The target was the nickel-type superoxide dismutase maturation protease of a Candidatus Saccharibacteria bacterium.

Target sequence: MKKMLYIRRVVGKSMWPILDPEQVVLVMRKRRYREEDVVVILHDGKEKIKRIREEHRGRFDMRGDNPARSTDSRHFGLIEKSDIIGKVIWPRV

Starting antibody Fv, with heavy (HC) and light (LC) chains each numbered sequentially: VH: QVQLQQSGGGLVQPGGSMKIFCAASGFISRFLLMDWVRQSPEKGLEWVAEIANTNNKIETYYAESVKGRFTITRDDSKSRMSLQMNSLRAEDTGIYYCSGWLPKREYWGQGTTVTVSS VL: DIQLTQTPLSLPVSLGDQASISCRSSQSVQDDDGYEKLHWYLQKPGQSPKLLIYKASNRASGVPDRFSGSGSGTDFTLKISSVEAEDLGVYFCSQDKNGITFGGGTKLEIK

Computed backbone of the complex, before any changes:
Amino acid sequence: MKKMLYIRRVVGKSMWPILDPEQVVLVMRKRRYREEDVVVILHDGKEKIKRIREEHRGRFDMRGDNPARSTDSRHFGLIEKSDIIGKVIWPRV
Amino acid sequence: QVQLQQSGGGLVQPGGSMKIFCAASGFISRFLLMDWVRQSPEKGLEWVAEIANTNNKIETYYAESVKGRFTITRDDSKSRMSLQMNSLRAEDTGIYYCSGWLPKREYWGQGTTVTVSS
Amino acid sequence: DIQLTQTPLSLPVSLGDQASISCRSSQSVQDDDGYEKLHWYLQKPGQSPKLLIYKASNRASGVPDRFSGSGSGTDFTLKISSVEAEDLGVYFCSQDKNGITFGGGTKLEIK
């Protein structure tokens, strides 16, 4: 039912300049996620792409690489592992 | 600079109630997670309670020794976190610290003393 | 509950000495993501605890590089390569892999 590998298109500028709007990325579901991984999360019924700034007590502080254009954990709080869809594995970020 | 300033505390009889406070210098909403930790000579450092913002939800957690008696709350509009302590016991005596977590950093208040004694 | 046992309870040193403090947990503090959920704090006399090392080996912001942490699973060490007067106080380990618990402390003091 759940795929391990996904193709996704970047929307918005929250990860600019590391990822450009409309850029295609390859996303893989992982058992483990590490600090500095770029991940796709499910938040408010929408997929968002963010960087794990830090793990804390089983939850993740999510940040866009472009703070001025990112709505992230500064606004919606920590994200649980179950809300991480997968890690961006290509391109290398 | 971010500072956490604590207030409240003092002497209370067993079975009594008390509320202690932790105020940020206008920045409490930046902390995604805040805790109360107490310290006594007999037990050392003990975690008491936590309040966290997780996926737009405020979640609270309590040590078993205080569950049902203590309530942690957070008011971002007042830049303040509080701990309501009811049915106090001698073993609740100690210095109570608040702390706030940010990536790679923790900020701690100065501590406030709660003494539960007849 | 994961219990943390620190040794020694008291560590007298001369300034400039190397110091080593041990923390042993009753169960592994490694979580499902491979993080070692073991942290070190310093409490100076009359002050609140201050985070030194998080997740076994990462220095918190502003912590001098004479502090280092190591270990995995159940056995962890904090080292101070050259003790300074400002390093005196009580060191605590803490874990947050399952619940939150603290070690009993190690007092670093001048001979």

All structures and binding effects described here were predicted by computer, not measured.

Trial 1 made LC G34D + D96Y in the starting design, the first parent sequence. LC Gly34 had grazed target Arg32, and LC Asp96 had formed a salt bridge with target Arg57. Carrying these mutations, the binder was predicted to attach far less firmly. It could not be placed reliably on the target, so its contacts were unknown. Losing the negative charge beside Arg57 was a plausible cause, although replacing a flexible glycine could also have strained its loop.

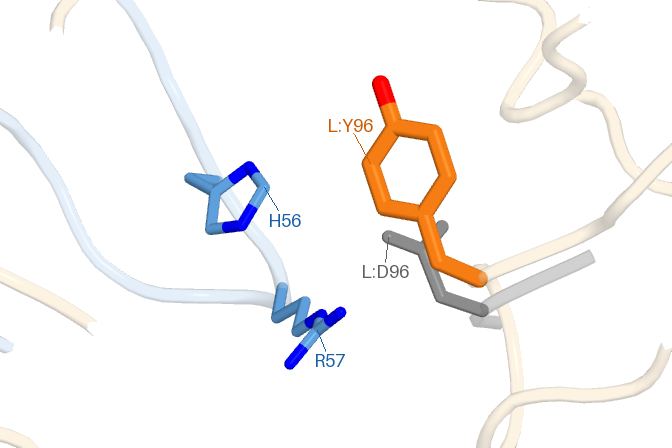
LC D96Y is shown near target His56 and Arg57, with the old side chain gray, the new one orange and target residues blue. The close-ups each come from a single predicted structure, whose polar contacts are dashed; the description keeps to bonds found in a majority of the models.

Trial 2 combined HC L33R + LC Y54S. HC Leu33 had rested against target His56 and Arg57, while LC Tyr54 had only brushed target Glu54. For this variant, predicted binding strength persisted at about the same level, and the parent sequence was kept. The new arginine lay against target Arg57 despite their like charges, and the serine made no lasting contact. Neither original side chain appeared essential.

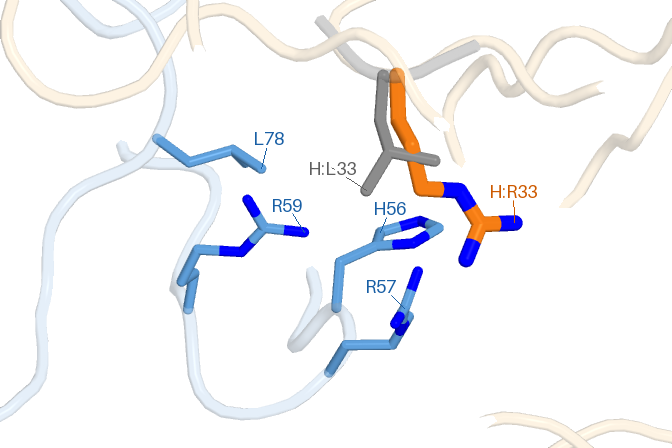
HC L33R is shown with target His56, Arg57, Arg59 and Leu78.

Trial 3 tested HC W101N + LC I100D. HC Trp101 had contacted target Glu54, His56, Asp61 and Leu78, with a hydrogen bond to His56. LC Ile100 had leaned on target Arg57. Binding dropped, according to the model, and no dependable binding arrangement emerged. Asparagine could hardly cover the surface of a tryptophan ring, which may have outweighed any attraction between the new aspartate and Arg57.

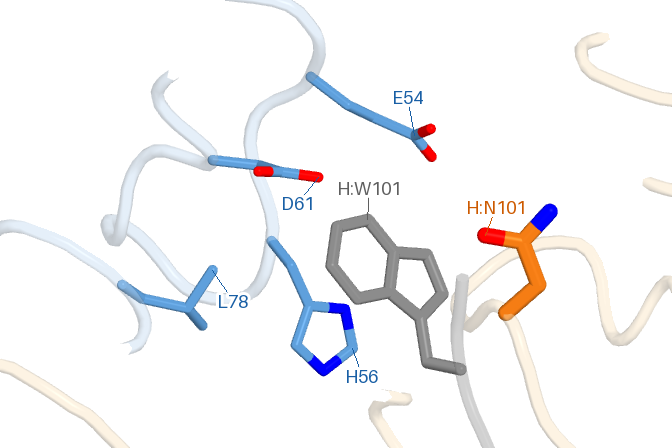
HC W101N is shown with target Glu54, His56, Asp61 and Leu78.

Trial 4 introduced LC Y35W + K55L. Both old residues had lain against target Glu55. LC Tyr35 had also hydrogen-bonded to the backbone of target Tyr33 and Glu35, while LC Lys55 had bound Glu55 through a salt bridge and a backbone hydrogen bond. Incorporating the pair sharply reduced predicted affinity and left the binder's position uncertain. Tryptophan lacks the tyrosine hydroxyl and leucine has no charge, so the polar links in this patch were probably lost.

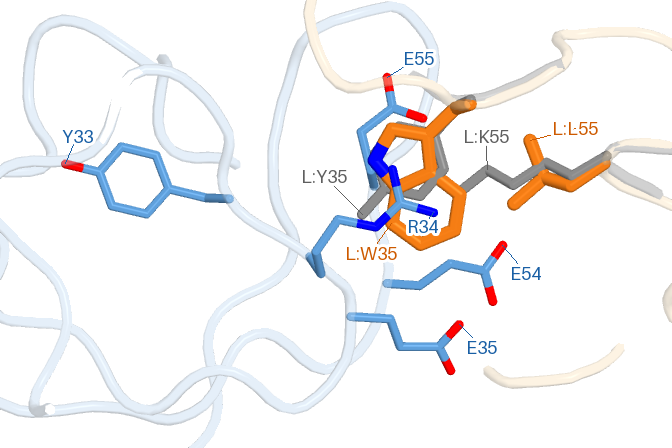
LC Y35W + K55L is overlaid on the parent's pose, near target Tyr33, Arg34, Glu35, Glu54 and Glu55.

Trial 5 paired HC N56G + LC D96P. HC Asn56 had hydrogen-bonded to target His43 and lain against target Phe76, pairing with it backbone to backbone. LC Asp96 had bridged to target Arg57. Computed affinity went down, with no trustworthy model of the complex. Proline removed the charge facing Arg57, and glycine may have loosened the backbone pairing, but their effects could not be separated.

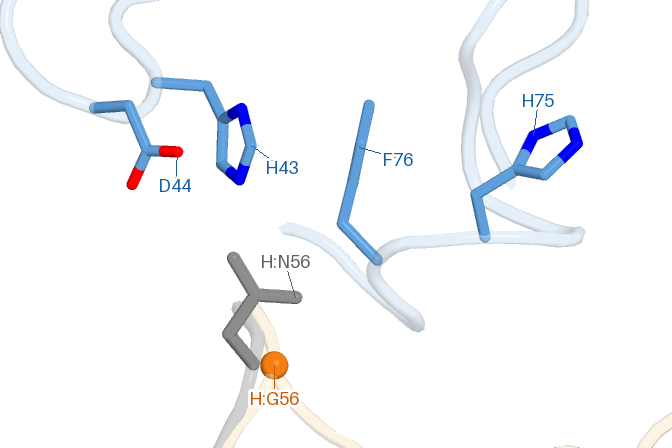
HC N56G is shown with target His43, Asp44, His75 and Phe76.

Trial 6 made HC A52Y + LC I100W. HC Ala52 had scarcely reached target Arg59, and LC Ile100 had contacted target Arg57. Predicted binding seemed level with that of the parent sequence, which was retained. The tyrosine lay along Arg59 and hydrogen-bonded to it, and the tryptophan kept the Arg57 contact. Both rings fitted, but lost contacts from HC Leu32 to target Ser73 and from HC Trp101 to target Asp61 may have offset any gain.

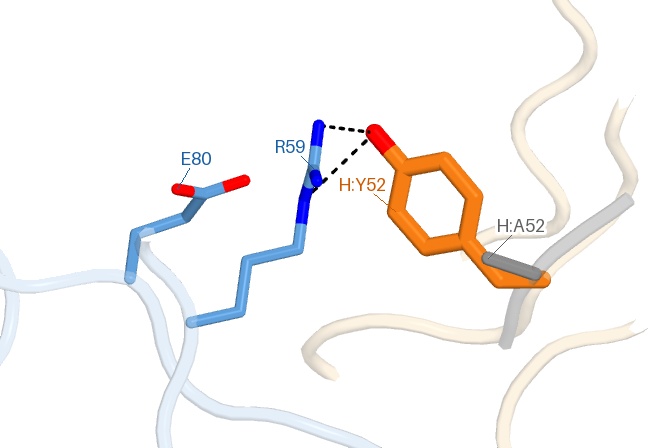
HC A52Y is shown with target Arg59 and Glu80.

Trial 7 combined HC L33R + T54E. HC Leu33 had touched target His56 and Arg57. HC Thr54 had sat against target Arg59 and Glu80, hydrogen-bonding to the arginine. With these mutations, the binder was expected to hold much less firmly, and its placement was unresolved. Because L33R had been tolerated in trial 2, suspicion fell on the glutamate, which could have been repelled by target Glu80.

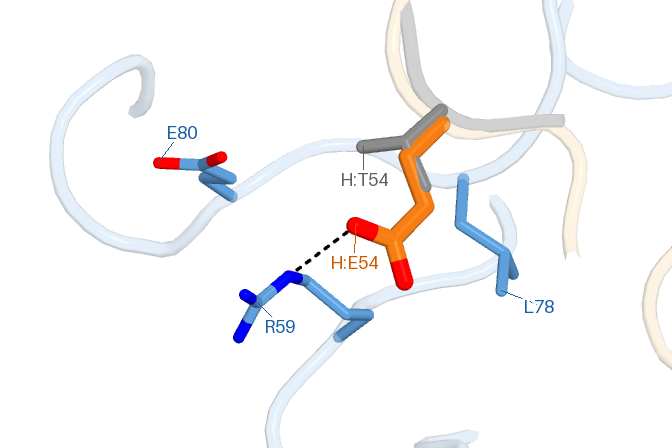
HC T54E is shown with target Arg59, Leu78 and Glu80.

Trial 8 tested LC G34S + D96R, replacing the glycine at the edge of target Arg32 and the aspartate paired with target Arg57. The variant's modelled binding strength shrank greatly, and no reliable complex was obtained. Reversing the charge probably turned attraction to Arg57 into repulsion. Tyrosine, proline and arginine at LC 96 had now all accompanied losses, though always alongside another mutation.

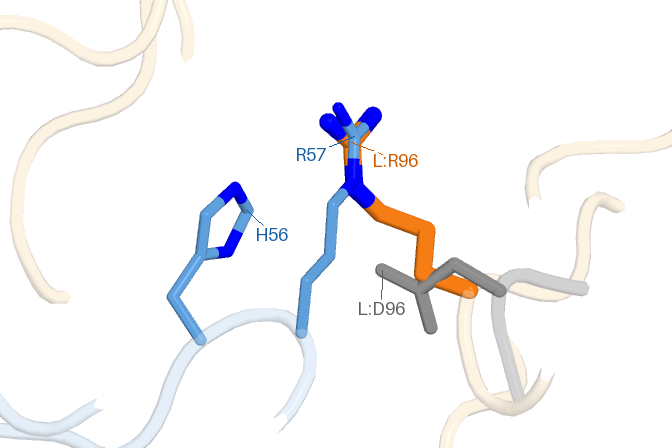
LC D96R is overlaid on the parent's pose, near target His56 and Arg57.

Trial 9 introduced LC Y35E + K55D. The tyrosine had hydrogen-bonded to the backbone of target Tyr33 and Glu35, and the lysine had formed a salt bridge with target Glu55. Binding fell steeply in the prediction, which found no convincing position for the binder. Besides removing those interactions, the mutations would have brought negative charges up to target Glu35, Glu54 and Glu55, making repulsion likely.

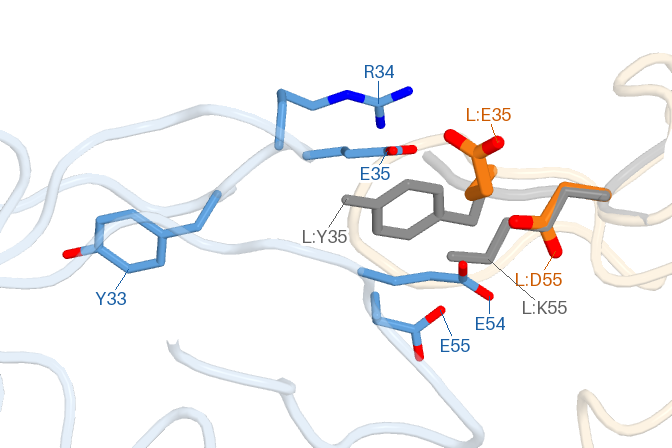
LC Y35E + K55D is overlaid on the parent's pose, near target Tyr33, Arg34, Glu35, Glu54 and Glu55.

Trial 10 paired HC W101K + LC Y54H. HC Trp101 had spanned target Glu54, His56, Asp61 and Leu78, whereas LC Tyr54 had just skimmed Glu54. Incorporating these mutations reduced expected affinity, and the new contacts could not be established. Lysine might have suited the nearby acids, but together with trial 3, the result suggested that this site needed a broad ring more than a polar or charged group.

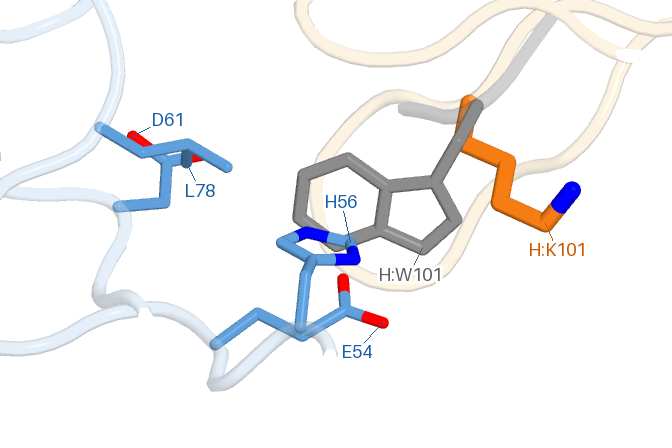
HC W101K is shown with target Glu54, His56, Asp61 and Leu78.

Trial 11 made HC K104H + LC D31N. HC Lys104 had hydrogen-bonded through its backbone to target Glu54, and LC Asp31 had sat near the like charge of target Glu55. Computed affinity went up, and this variant became the parent sequence. The histidine kept the backbone bond and added a hydrogen bond to target Glu35. The asparagine touched Glu55 only lightly, while LC Lys37 settled against that glutamate. Relief of repulsion, the added bond or both could have accounted for the gain.

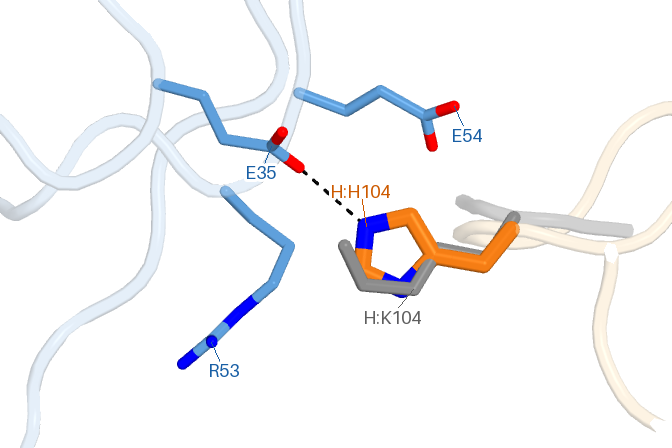
HC K104H is shown with target Glu35, Arg53 and Glu54.

Trial 12 combined HC E50D + LC Y35G. HC Glu50 had formed a salt bridge with target Arg57. LC Tyr35 had lain against target Arg34 and Glu55 and hydrogen-bonded to the backbone of target Glu35. Predicted binding seemed weaker than for the parent sequence. The shorter aspartate kept its salt bridge, but glycine made no stable contact, and the bond from HC His104 to target Glu35 disappeared. Removal of the tyrosine was thus the likelier cause.

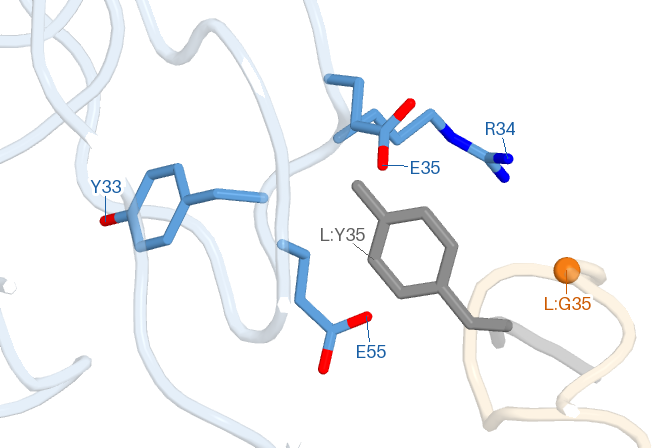
LC Y35G is shown with target Tyr33, Arg34, Glu35 and Glu55.

Trial 13 tested HC D35N + LC G34R. HC Asp35 had been another salt-bridge partner of target Arg57, and LC Gly34 had grazed target Arg32 and Arg34. Carrying this pair, the binder was predicted to attach less firmly. The asparagine lost touch with the target, while the new arginine pressed against the like-charged target Arg34. Either the missing attraction or the added repulsion could have been responsible.

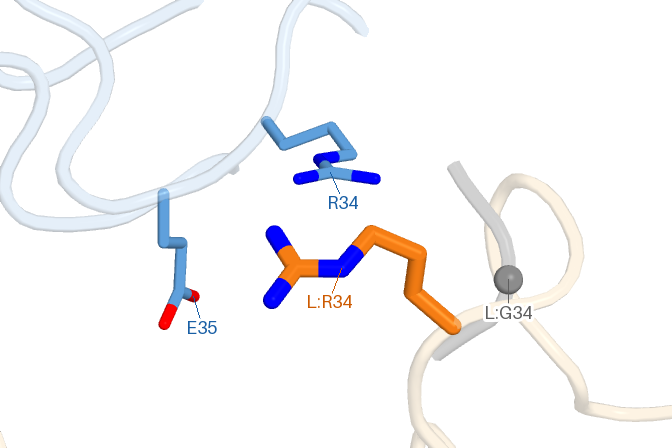
LC G34R is shown with target Arg34 and Glu35, with the old binder overlaid on the new pose.

Trial 14 introduced HC L33S + N55K. HC Leu33 had rested on target Arg57. HC Asn55 had hydrogen-bonded to target His43 and paired with the backbone of target Phe76 and Leu78. For this variant, predicted binding strength grew greatly, making it the new parent sequence. The serine hydrogen-bonded to target His56. The lysine preserved the backbone pairing, lay along target Glu80 and Asp83, and formed a salt bridge with Asp83. HC Glu50 also nestled against target Arg57, and HC Trp101 and Pro103 against target Asp61, so the smaller serine may have allowed a closer fit.

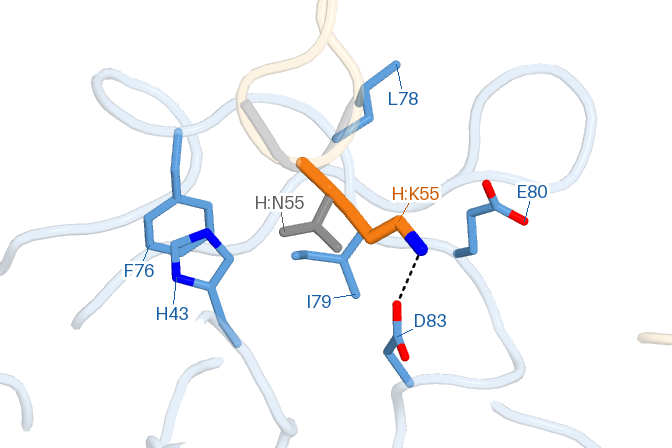
HC N55K is shown with target His43, Phe76, Leu78, Ile79, Glu80 and Asp83.

Trial 15 paired HC K55N + LC D33N. HC Lys55 had formed a salt bridge with target Asp83, and LC Asp33 one with target Lys81. Binding held about steady in the model, and the parent sequence stayed. HC Asn55 regained its bond to target His43, LC Asn33 hydrogen-bonded to Lys81, and both kept their backbone bonds. Hydrogen bonds apparently could stand in for these salt bridges. This hinted that HC Ser33 had mattered in trial 14, although it was never tested alone.

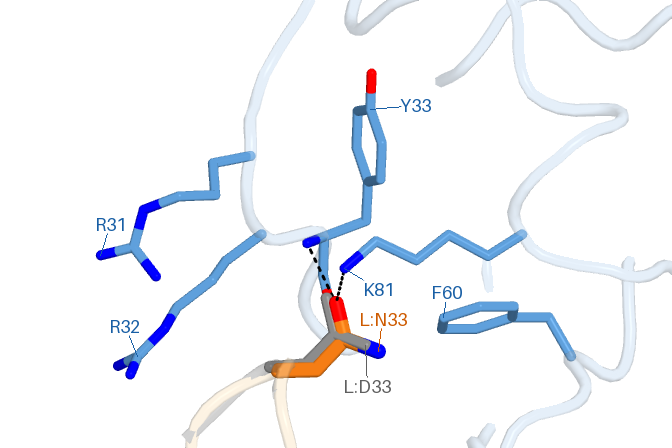
LC D33N is shown with target Arg31, Arg32, Tyr33, Phe60 and Lys81.

Trial 16 made HC T54I + LC Q30E. HC Thr54 had contacted target Glu80, and LC Gln30 had only brushed target Arg32. Incorporating the pair boosted predicted affinity, and both mutations were kept. The isoleucine lay against target Arg59 and Glu80, probably covering the nonpolar stems of their side chains, and the glutamate formed a salt bridge with Arg32. Target Arg59 also exchanged its salt bridge with HC Glu50 for a hydrogen bond with HC Tyr61. Either mutation could have supplied the gain.

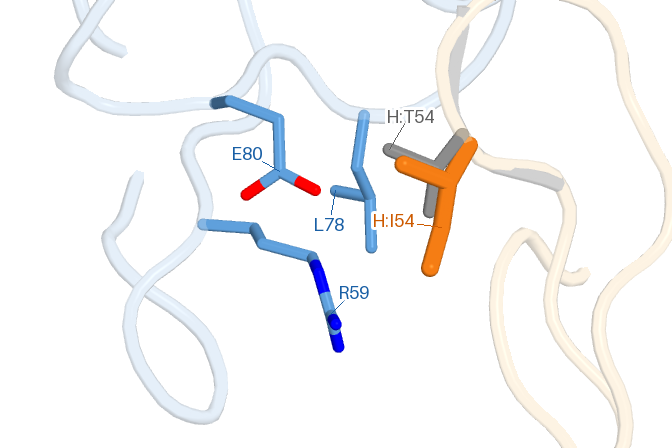
HC T54I is shown with target Arg59, Leu78 and Glu80.

This variant was the best overall, with a confidently modelled interface and far stronger predicted binding than the starting design. It carried HC L33S + T54I + N55K + K104H and LC Q30E + D31N.

Final sequence: VH: QVQLQQSGGGLVQPGGSMKIFCAASGFISRFLSMDWVRQSPEKGLEWVAEIANIKNKIETYYAESVKGRFTITRDDSKSRMSLQMNSLRAEDTGIYYCSGWLPHREYWGQGTTVTVSS VL: DIQLTQTPLSLPVSLGDQASISCRSSQSVENDDGYEKLHWYLQKPGQSPKLLIYKASNRASGVPDRFSGSGSGTDFTLKISSVEAEDLGVYFCSQDKNGITFGGGTKLEIK

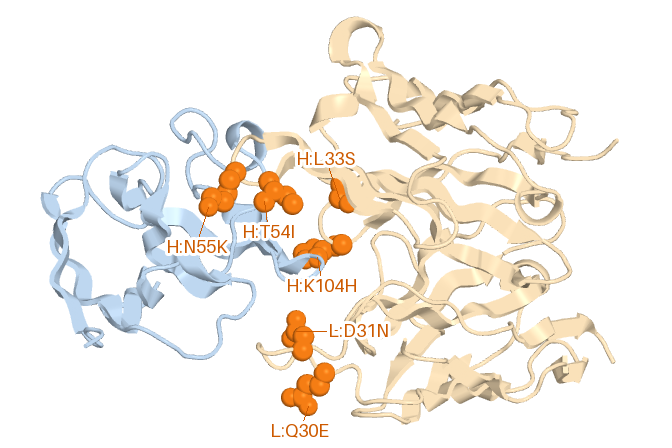
The whole final complex is shown with the target pale blue, the binder pale orange and side chains that differ from the start as orange spheres.

Because mutations always came in pairs, the preferences at individual positions remained inferences. The predictions favored acidic side chains around target Arg57, at HC 35, HC 50 and LC 96. Around target Glu55 they favored the opposite charge, from LC Lys37 and Lys55, with a neutral residue at LC 31. They also favored tryptophan at HC 101, across target His56 and Leu78, and tyrosine at LC 35, for its ring and its hydrogen bond to the target backbone.

The best design retained the backbone pairing of HC 53, 55 and 56 with target Phe76 and Leu78, and either lysine or asparagine appeared workable at HC 55. The improved designs had a small polar residue at HC 33, a branched hydrophobic one at HC 54, histidine at HC 104 and an acid at LC 30 facing target Arg32. Extra bulk at HC 52 and LC 100 brought no predicted benefit. The predictions argued against removing the acids around target Arg57, replacing HC Trp101, LC Tyr35 or LC Gly34, adding acids beside target Glu55 or Glu80, and placing positive charge against target Arg34.